Student: What is the target, and what are the starting sequences?

Tutor: It is a DUF7832 domain-containing protein, possibly just one domain of it, and the binder is a nanobody. All structures and binding outcomes here are computed predictions, not laboratory measurements.

Student: The target reads: MFEVIVYDKAKYHYDGDFPKDLSIDQAFVHTGMFLGWIIDNDLFSEEFEEDIEVEIQKFKSREVTGTQIYMECDGVFSNDMLNDEGNEFAQDYFDFENGLYLDDYEETFPEAKDVYDVKDSWENYEKIKKVIQKRNLDWMNQR

The starting nanobody reads: EVQLVESGGGLVQAGGSLRLSCVASGITSRLVFMAWYRQPPGNERDWVATIFHRYTYEADSVKGRFTVSRDNAKNTLYLQMNSLEPEDTATYYCWDIFRDIWGQGTLVTVSS

Folding the sequences together gives this model.
Amino acid sequence: MFEVIVYDKAKYHYDGDFPKDLSIDQAFVHTGMFLGWIIDNDLFSEEFEEDIEVEIQKFKSREVTGTQIYMECDGVFSNDMLNDEGNEFAQDYFDFENGLYLDDYEETFPEAKDVYDVKDSWENYEKIKKVIQKRNLDWMNQR
Amino acid sequence: EVQLVESGGGLVQAGGSLRLSCVASGITSRLVFMAWYRQPPGNERDWVATIFHRYTYEADSVKGRFTVSRDNAKNTLYLQMNSLEPEDTATYYCWDIFRDIWGQGTLVTVSS
């Protein structure tokens, strides 16, 4: 029996407590960056690929960001979007309660006032992508 | 069975202070995404403050007077309330956003 695991919802962030000087779109960025890395490494599920194949190709050609794809997913990031390897890594690393992703994200963007204050740009994606890649390699070597 | 239990409410005169506690039981991981809400008598539940990761956010009506904080070693969320006003009278609830679990509430009454 597979249990559905929701890693994040953008709605958790923008309902009732979001910084007034930021676009609601900024609630999607931190998870959208991780989804972008998932896509660059082909760690998505077959079902996800079938649902958003065009968007995946647009991401790989850098026409749309991982944030924009996350918005197309209604701001829900869950285990049915990832393959088995992707889920194992996400549960150990991305999970906000057990993993280090938020700590790494903050360290990568020390000028940001909080997690929501990071611009959705390819420059910023490349910064966090390098961090995620190193964590993934370390994680694989320790398995 | 995760449970949240608020405490620290009571009757206080305007200008006074109270500290509310919310103790989480049945949780073995750190508390990352927690909030305080309040329900004034006869009104809807209103957002007061949120803590996410190491960042805090307060409603404009309480900014500068209320401070949310967390002690993960004790699995406890705090709300420090200073310069209390009669309009702060409400039942205060803590909420674990990821688990969608609410406490039972603690009543704060601020007399003029």
């Amino acid at each position: 029996m597979f249990e559905v695991i929701v890693y994040d919802k953008a709605k958790y962030h923008y309902d009732g407590d979001f910084p007034k000087d930021l676009s609601i779109d900024q609630a999607f960025v931190h998870t959208g960056m991780f989804l972008g890395w998932i896509i660059d490494n082909d760690l998505f599920s077959e079902e996800f690929e079938e649902d958003i194949e065009v968007e995946i190709q647009k991401f790989k050609s850098r026409e749309v960001t991982g944030t924009q794809i996350y918005m197309e997913c209604d701001g829900v990031f869950s285990n049915d979007m990832l393959n088995d390897e992707g889920n194992e890594f996400a549960q150990d690393y991305f999970d906000f309660e057990n993993g280090l992703y938020l700590d790494d994200y903050e360290e990568t963007f020390p000028e940001a006032k909080d997690v929501y204050d990071v611009k959705d740009s390819w420059e910023n994606y490349e910064k966090i992508k390098k961090v995620i890649q190193k964590r993934n390699l370390d994680w694989m070597n320790q398995r | 069975e995760v449970q949240l239990v608020e405490s620290g409410g009571g009757l206080v005169q305007a200008g006074g202070s109270l500290r509310l506690s919310c103790v989480a039981s049945g949780i073995t991981s750190r508390l990352v995404f927690m909030a305080w809400y309040r329900q004034p008598p006869g009104n809807e539940r209103d957002w007061v403050a949120t803590i996410f990761h190491r960042y805090t956010y307060e409603a404009d009506s309480v900014k500068g007077r209320f401070t949310v904080s967390r002690d993960n070693a004790k699995n406890t969320l705090y709300l420090q309330m200073n310069s209390l006003e009669p309009e702060d009278t409400a039942t205060y609830y803590c909420w674990d956003i990821f688990r969608d679990i609410w406490g039972q509430g603690t009543l704060v009454t601020v007399s003029s």

Where do they meet?

Tutor: The target's site combines helix residues Tyr12, His13, Leu102, Asp103 and Glu106 with loop residues including Asp17, Phe96, Glu97 and Asp114 to Tyr116, mixing hydrophobic and acidic side chains. Numbering is sequential along each chain, not an antibody scheme. Mutations are always in the binder, and the residues they touch are the target's.

Student: The first design is Phe33Tyr, in CDR1, where phenylalanine packs against target Tyr12 and His13. What happens?

Tutor: Predicted binding is greatly reduced, and no reliable pose emerges. The added hydroxyl may be awkward to accommodate, but there are no dependable contacts to check.

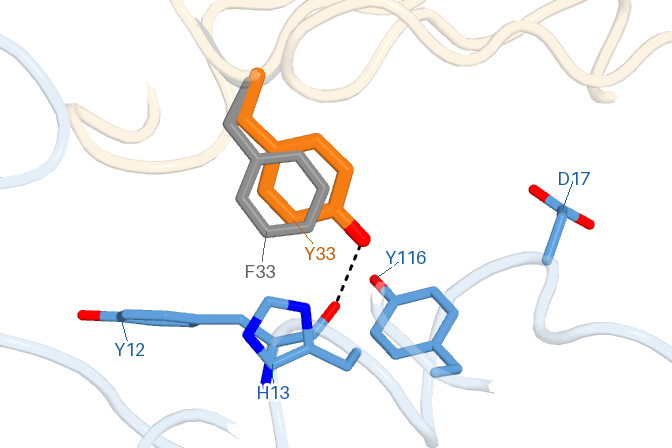
Phe33Tyr near Tyr12, His13, Asp17 and Tyr116, with the old side chain gray, the new one orange and target residues blue. In every panel, a dashed line is a polar contact in that particular model; the text goes by what most predictions agree on, which may be fewer bonds.

Student: And Arg30Lys/Tyr57Thr? Arg30 hydrogen-bonds to the target backbone around Glu97 and salt-bridges Asp103. Tyr57, in CDR2, lies against Pro19, Asp114 and Tyr116, hydrogen-bonding to Asp114.

Tutor: Predicted binding is reduced. Lys30 keeps only packing with Glu97, and Thr57 just grazes Asp17. Both give up polar contacts, so either could be responsible.

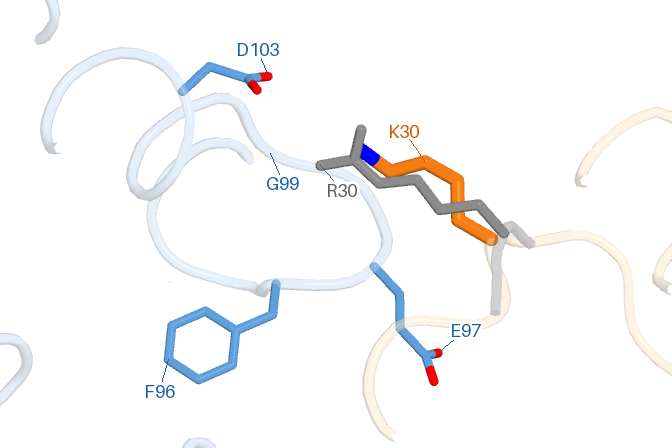
Arg30Lys with target Phe96, Glu97, Gly99 and Asp103.

Student: Arg54His/Tyr57Arg changes that tyrosine again, plus a CDR2 arginine that salt-bridges Asp103 and Glu106.

Tutor: Predicted binding is improved, making this the running best. His54 hydrogen-bonds to Glu106, while Arg57 salt-bridges Asp17 and Asp114. A positive charge plausibly suits that acidic pair, though neither mutation is isolated.

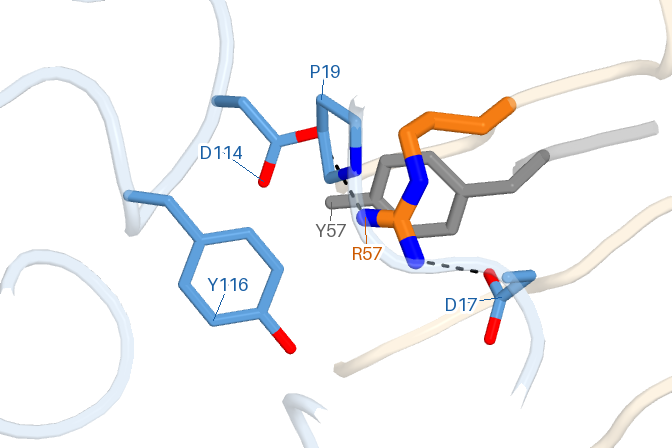
Tyr57Arg with target Asp17, Pro19, Asp114 and Tyr116.

Student: What about Val32Ala/Phe52Ile? Val32 rests on target Phe96 and Glu97, and Phe52, in CDR2, sits among His13, Phe96, Leu102 and Val115.

Tutor: Predicted binding is sharply reduced, with no trustworthy pose. Shrinking both side chains probably leaves this largely hydrophobic patch underfilled.

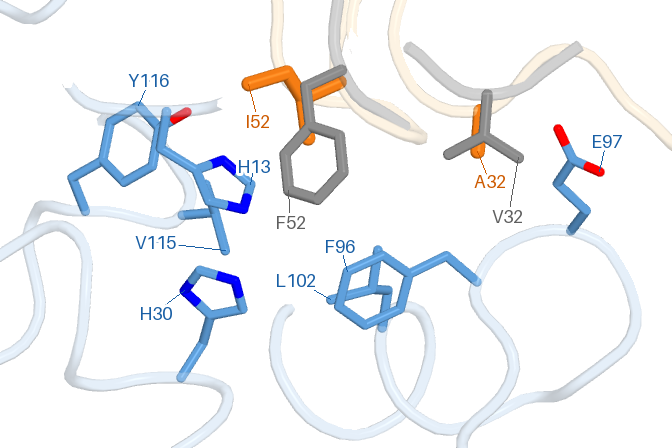
Phe52Ile and Val32Ala with target His13, Phe96, Glu97, Leu102 and Val115.

Student: Arg57Lys/Ile97Val alters the arginine bridging Asp17 and Asp114, and a CDR3 isoleucine touching Tyr12.

Tutor: Here predicted binding is greatly reduced. Val97 still meets Tyr12, but Lys57 only brushes Asp17 and forms neither salt bridge. Charge alone may not replace arginine's reach and broad tip, although the smaller valine could also contribute.

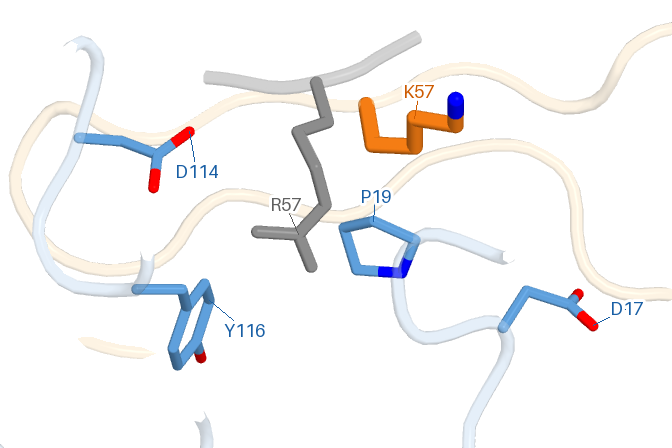
Arg57Lys with target Asp17, Pro19, Asp114 and Tyr116.

Student: And Phe52Tyr/Ile97Asn, changing the ring in the hydrophobic patch and that same contact with Tyr12?

Tutor: Predicted binding is reduced. Tyr52 hydrogen-bonds to His30 and reaches Tyr116 but leaves Phe96. Asn97 trades packing for a hydrogen bond to Tyr12's backbone. The new bonds apparently do not repay the lost nonpolar contact.

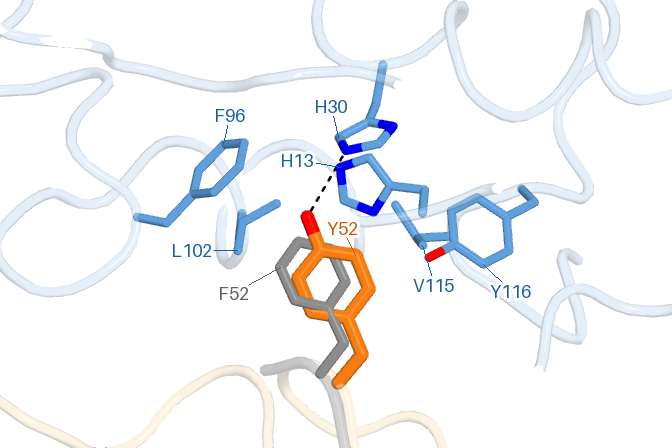
Phe52Tyr with target His13, His30, Phe96, Leu102, Val115 and Tyr116.

Student: How does Arg57Trp fare alone, replacing the salt bridges to Asp17 and Asp114?

Tutor: It leaves predicted binding reduced. Trp57 lies against Pro19, Val115 and Tyr116 and hydrogen-bonds to Asp114. In this setting, that packing seems worth less than the salt bridges.

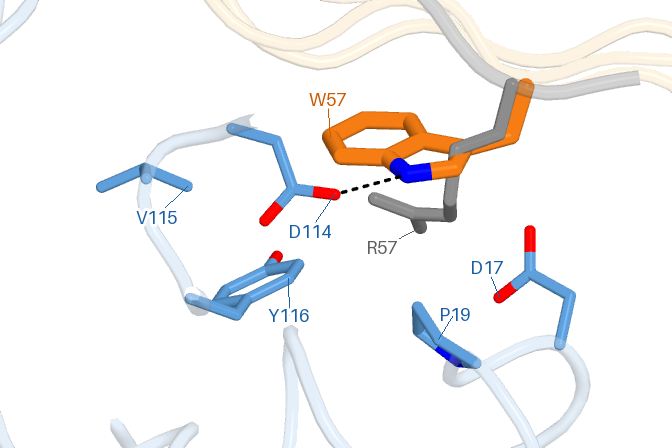
Arg57Trp with target Asp17, Pro19, Asp114, Val115 and Tyr116.

Student: Phe98Met changes a CDR3 ring that packs against target Tyr12 and Phe96.

Tutor: Predicted binding is improved, and Met98 joins the running best. It touches the same residues, so the contacts do not explain the gain. A flexible chain may simply settle better against those rings.

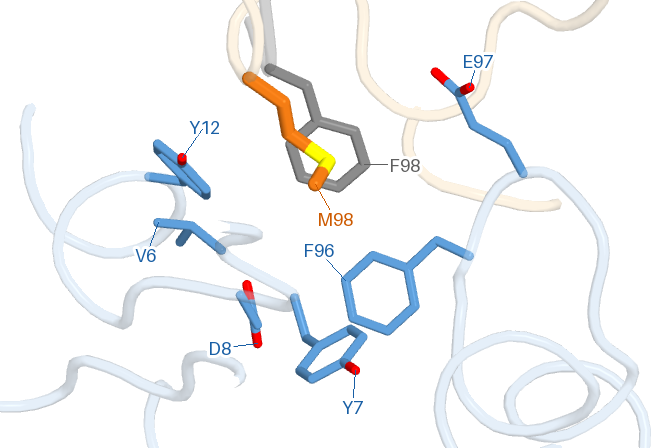
Phe98Met with target Tyr7, Tyr12, Phe96 and Glu97.

Student: What of Arg30Gln/Ile97Trp? Arg30 now packs against target Glu97 and hydrogen-bonds to its backbone, while binder Ile97 still touches Tyr12.

Tutor: Predicted binding is reduced by a wide margin. Gln30 keeps the backbone bond without the packing, and Trp97 still meets Tyr12. Losing a positive charge near acidic residues, or adding bulk, might account for it.

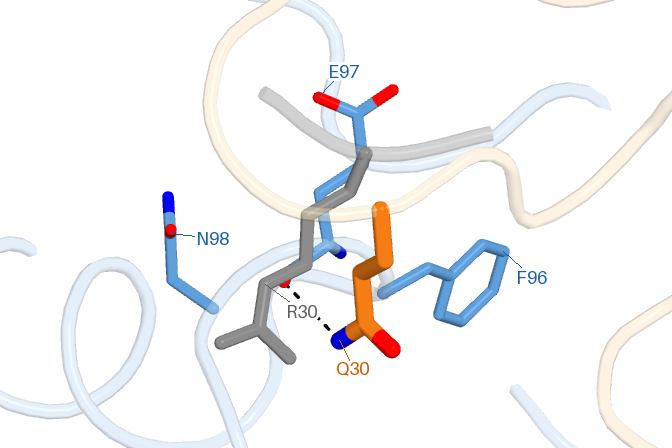
Arg30Gln with target Phe96, Glu97 and Asn98.

Student: And Arg57Tyr/Met98Tyr? Arg57 contacts Asp17 through Pro19, plus Asp114, and Met98 lies against Tyr12 and Phe96.

Tutor: Predicted binding is greatly reduced. Tyr57 hydrogen-bonds to Asp114 but loses Asp17. Tyr98 leaves both former partners for target Tyr7, Asp95 and Glu97. Lost salt bridges and displaced packing probably both matter.

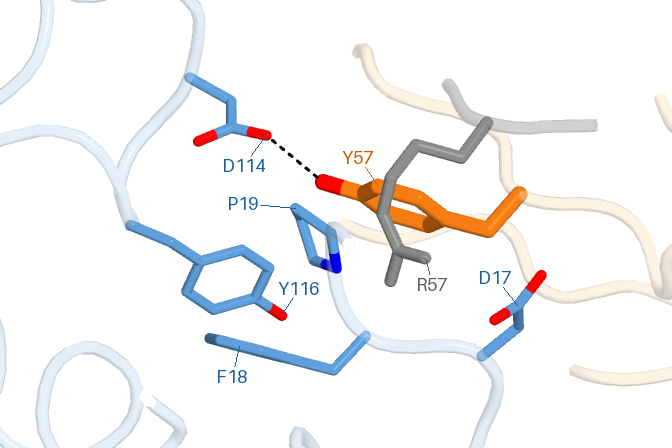
Arg57Tyr with target Asp17, Phe18, Pro19, Asp114 and Tyr116.

Student: Next is Tyr55Gly/Ile97Leu. Tyr55, in CDR2, covers Glu106 and Lys113 to Val115, and Ile97 touches Tyr12.

Tutor: Predicted binding is drastically reduced, without a credible pose. Glycine removes a broad packing surface and may loosen the loop, making it the likelier cause, though leucine is not cleared.

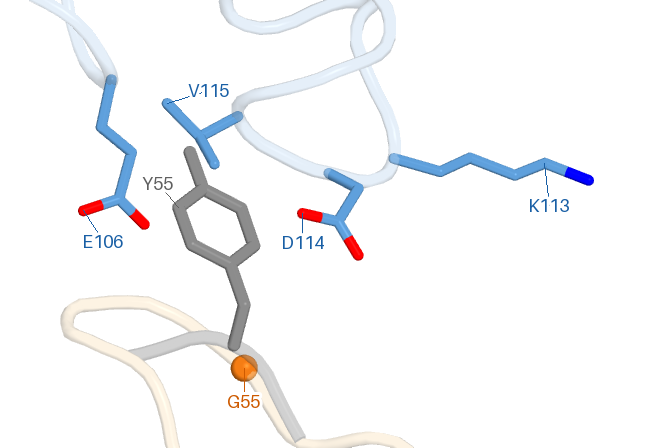
Tyr55Gly laid onto the earlier design's pose, with target Glu106, Lys113, Asp114 and Val115.

Student: Phe33Leu/Arg57Pro changes the ring against Tyr12 and His13, and the arginine between Asp17 and Asp114.

Tutor: Predicted binding is reduced. Leu33 keeps Tyr12 but loses His13, and Pro57 makes no lasting contact. Both seem too small to cover what their predecessors did.

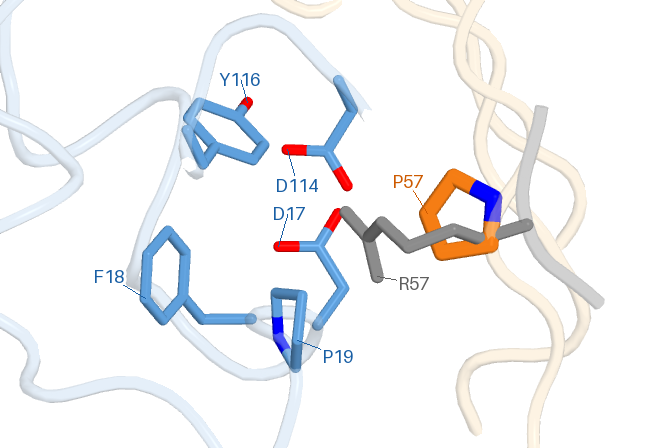
Arg57Pro with target Asp17, Phe18, Pro19, Asp114 and Tyr116.

Student: What about Tyr55Trp/Arg57Trp, replacing the tyrosine over Glu106 and Lys113 to Val115, along with that salt-bridging arginine?

Tutor: Predicted binding is improved, and both enter the running best. Trp55 packs against Glu106, Asp114 and Val115. Trp57 covers Asp114 to Tyr116 and hydrogen-bonds to Asp114.

Student: Yet Arg57Trp alone reduced predicted binding.

Tutor: Yes, so context matters. The two large rings may work together over the same target loop. But Tyr55Trp never appears alone, and Met98 has arrived since, so the credit remains uncertain.

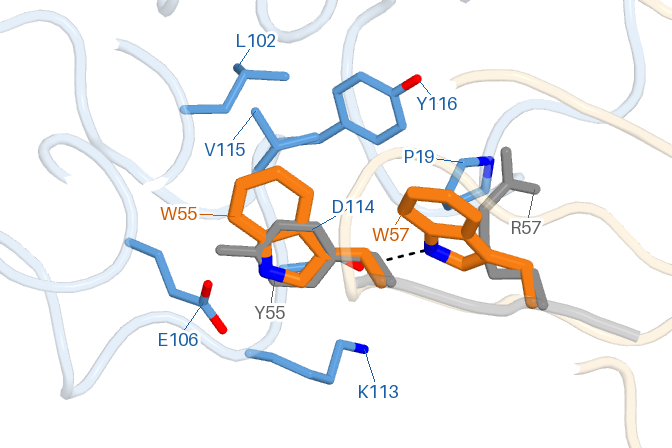
Arg57Trp and Tyr55Trp with target Glu106, Asp114, Val115 and Tyr116.

Student: And Phe33Tyr/Arg99Met? Phe33 still meets Tyr12 and His13, while Arg99, in CDR3, salt-bridges target Glu97.

Tutor: Predicted binding is reduced. Tyr33 hydrogen-bonds to His13, Tyr116 and Tyr12's backbone, but Met99 has no stable partner. The missing salt bridge may cost something, and tyrosine was already unfavorable alone, so its new bonds need not be a net gain.

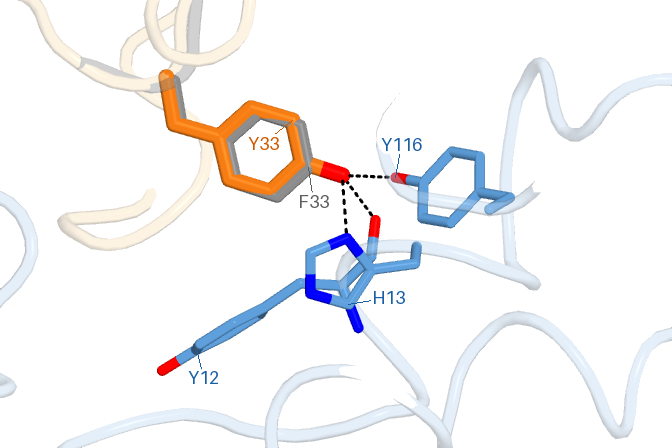
Phe33Tyr with target Tyr12, His13 and Tyr116.

Student: Phe52Asp replaces the ring among target His13, Phe96, Leu102 and Val115.

Tutor: Predicted binding is greatly reduced, and no dependable pose remains. Aspartate presumably underfills the patch and buries a charge there. Together with the isoleucine and tyrosine designs, this suggests a preference for a nonpolar ring.

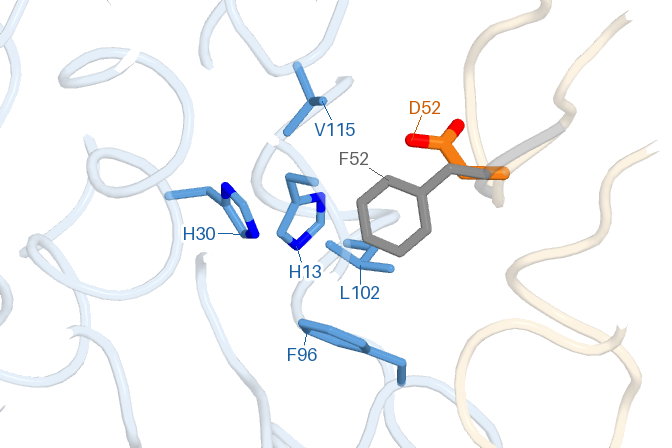
Phe52Asp laid onto the earlier design's pose, with target His13, His30, Phe96, Leu102 and Val115.

Student: How about Phe33Trp, enlarging the ring against Tyr12 and His13?

Tutor: With it, predicted binding is reduced. Trp33 keeps both partners, but binder Met98 loses Tyr12, perhaps through crowding. Since the leucine and tyrosine designs also fall short, phenylalanine seems the closest fit in size and polarity.

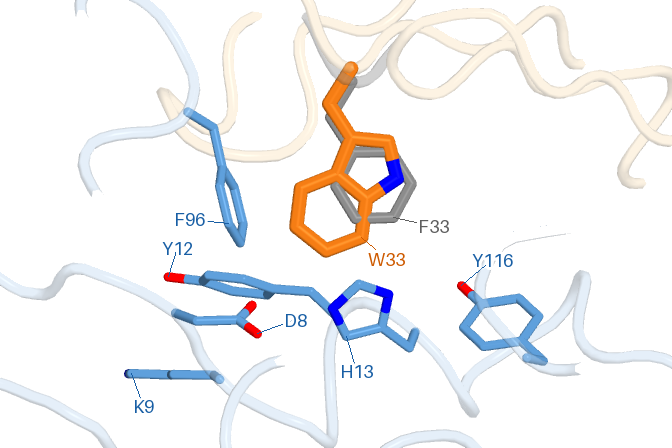
Phe33Trp with target Tyr12, His13, Phe96 and Tyr116.

Student: His54Arg/Met98Pro changes the histidine hydrogen-bonded to Glu106 and the methionine against Tyr12 and Phe96.

Tutor: Predicted binding is essentially unchanged, so the running best stays. Arg54 salt-bridges Asp103 and Glu106, while Pro98 keeps only Tyr12. Both mutations may be tolerated, or a gain may offset a loss.

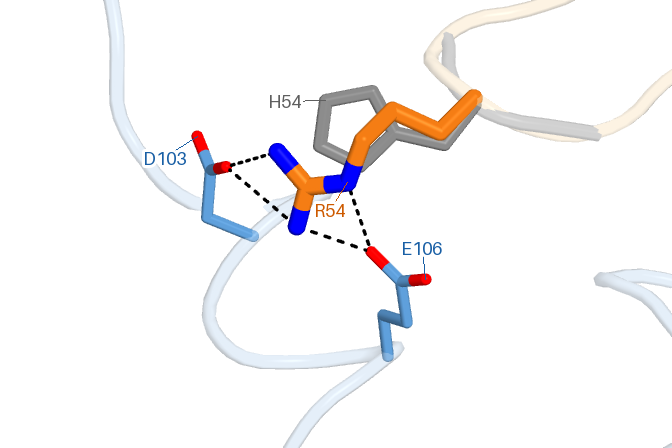
His54Arg with target Asp103 and Glu106.

Student: And Arg30Met/Trp55Ser? Arg30 now only skims Glu97, while Trp55 lies across Glu106, Asp114 and Val115.

Tutor: Predicted binding is reduced. Met30 likewise skims Glu97. Ser55 hardly reaches Asp114 and Val115, and binder Trp57 loses its hold on both. That suggests the large ring at 55 supports its neighbor, though Met30 may contribute.

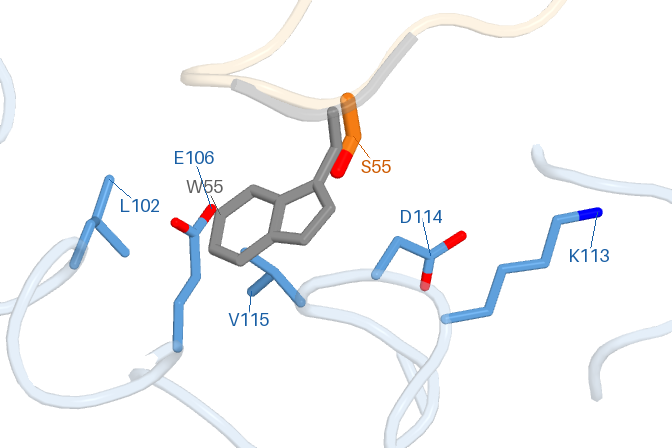
Trp55Ser with target Leu102, Glu106, Lys113, Asp114 and Val115.

Student: Which design is best overall?

Tutor: The one carrying Arg54His/Tyr55Trp/Tyr57Trp/Phe98Met relative to the start. Its predicted binding is greatly improved, and its interface is modelled with confidence.

Its sequence is: EVQLVESGGGLVQAGGSLRLSCVASGITSRLVFMAWYRQPPGNERDWVATIFHHWTWEADSVKGRFTVSRDNAKNTLYLQMNSLEPEDTATYYCWDIMRDIWGQGTLVTVSS

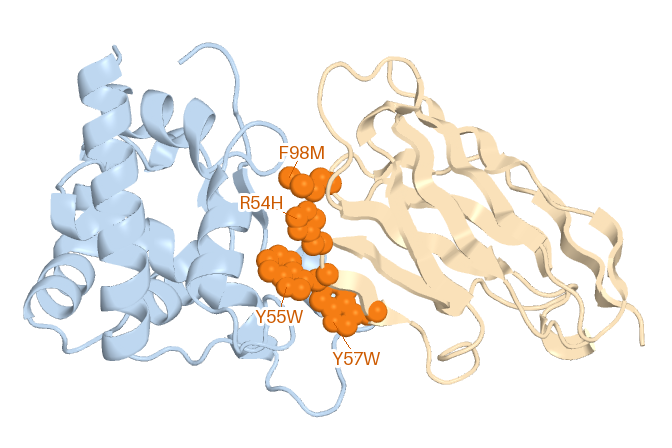
The final complex, with the target pale blue, the binder pale orange and side chains that differ from the start as orange spheres.

Student: So what does this target want from a binder?

Tutor: The predictions favor a closely fitted hydrophobic center: binder Phe52 among target His13, Phe96, Leu102 and Val115, and binder Phe33 against Tyr12 and His13. Nearby they favor moderate nonpolar side chains, with binder Val32 on Phe96, Ile97 on Tyr12 and Met98 on both, although the evidence for 32 and 97 comes only from paired mutations.

Over target Asp114 to Tyr116, they favor tryptophans at 55 and 57 together; with tyrosine at 55, arginine does best at 57. The acidic edges appear to suit hydrogen-bond donors and positive charges: binder His53 and histidine or arginine at 54 for Glu106, and Ser29 and Arg99 for Glu97.

They argue against shrinking 52, 55 or 57, putting a charge at 52, enlarging 33, or trading snug nonpolar packing for extra hydrogen bonds.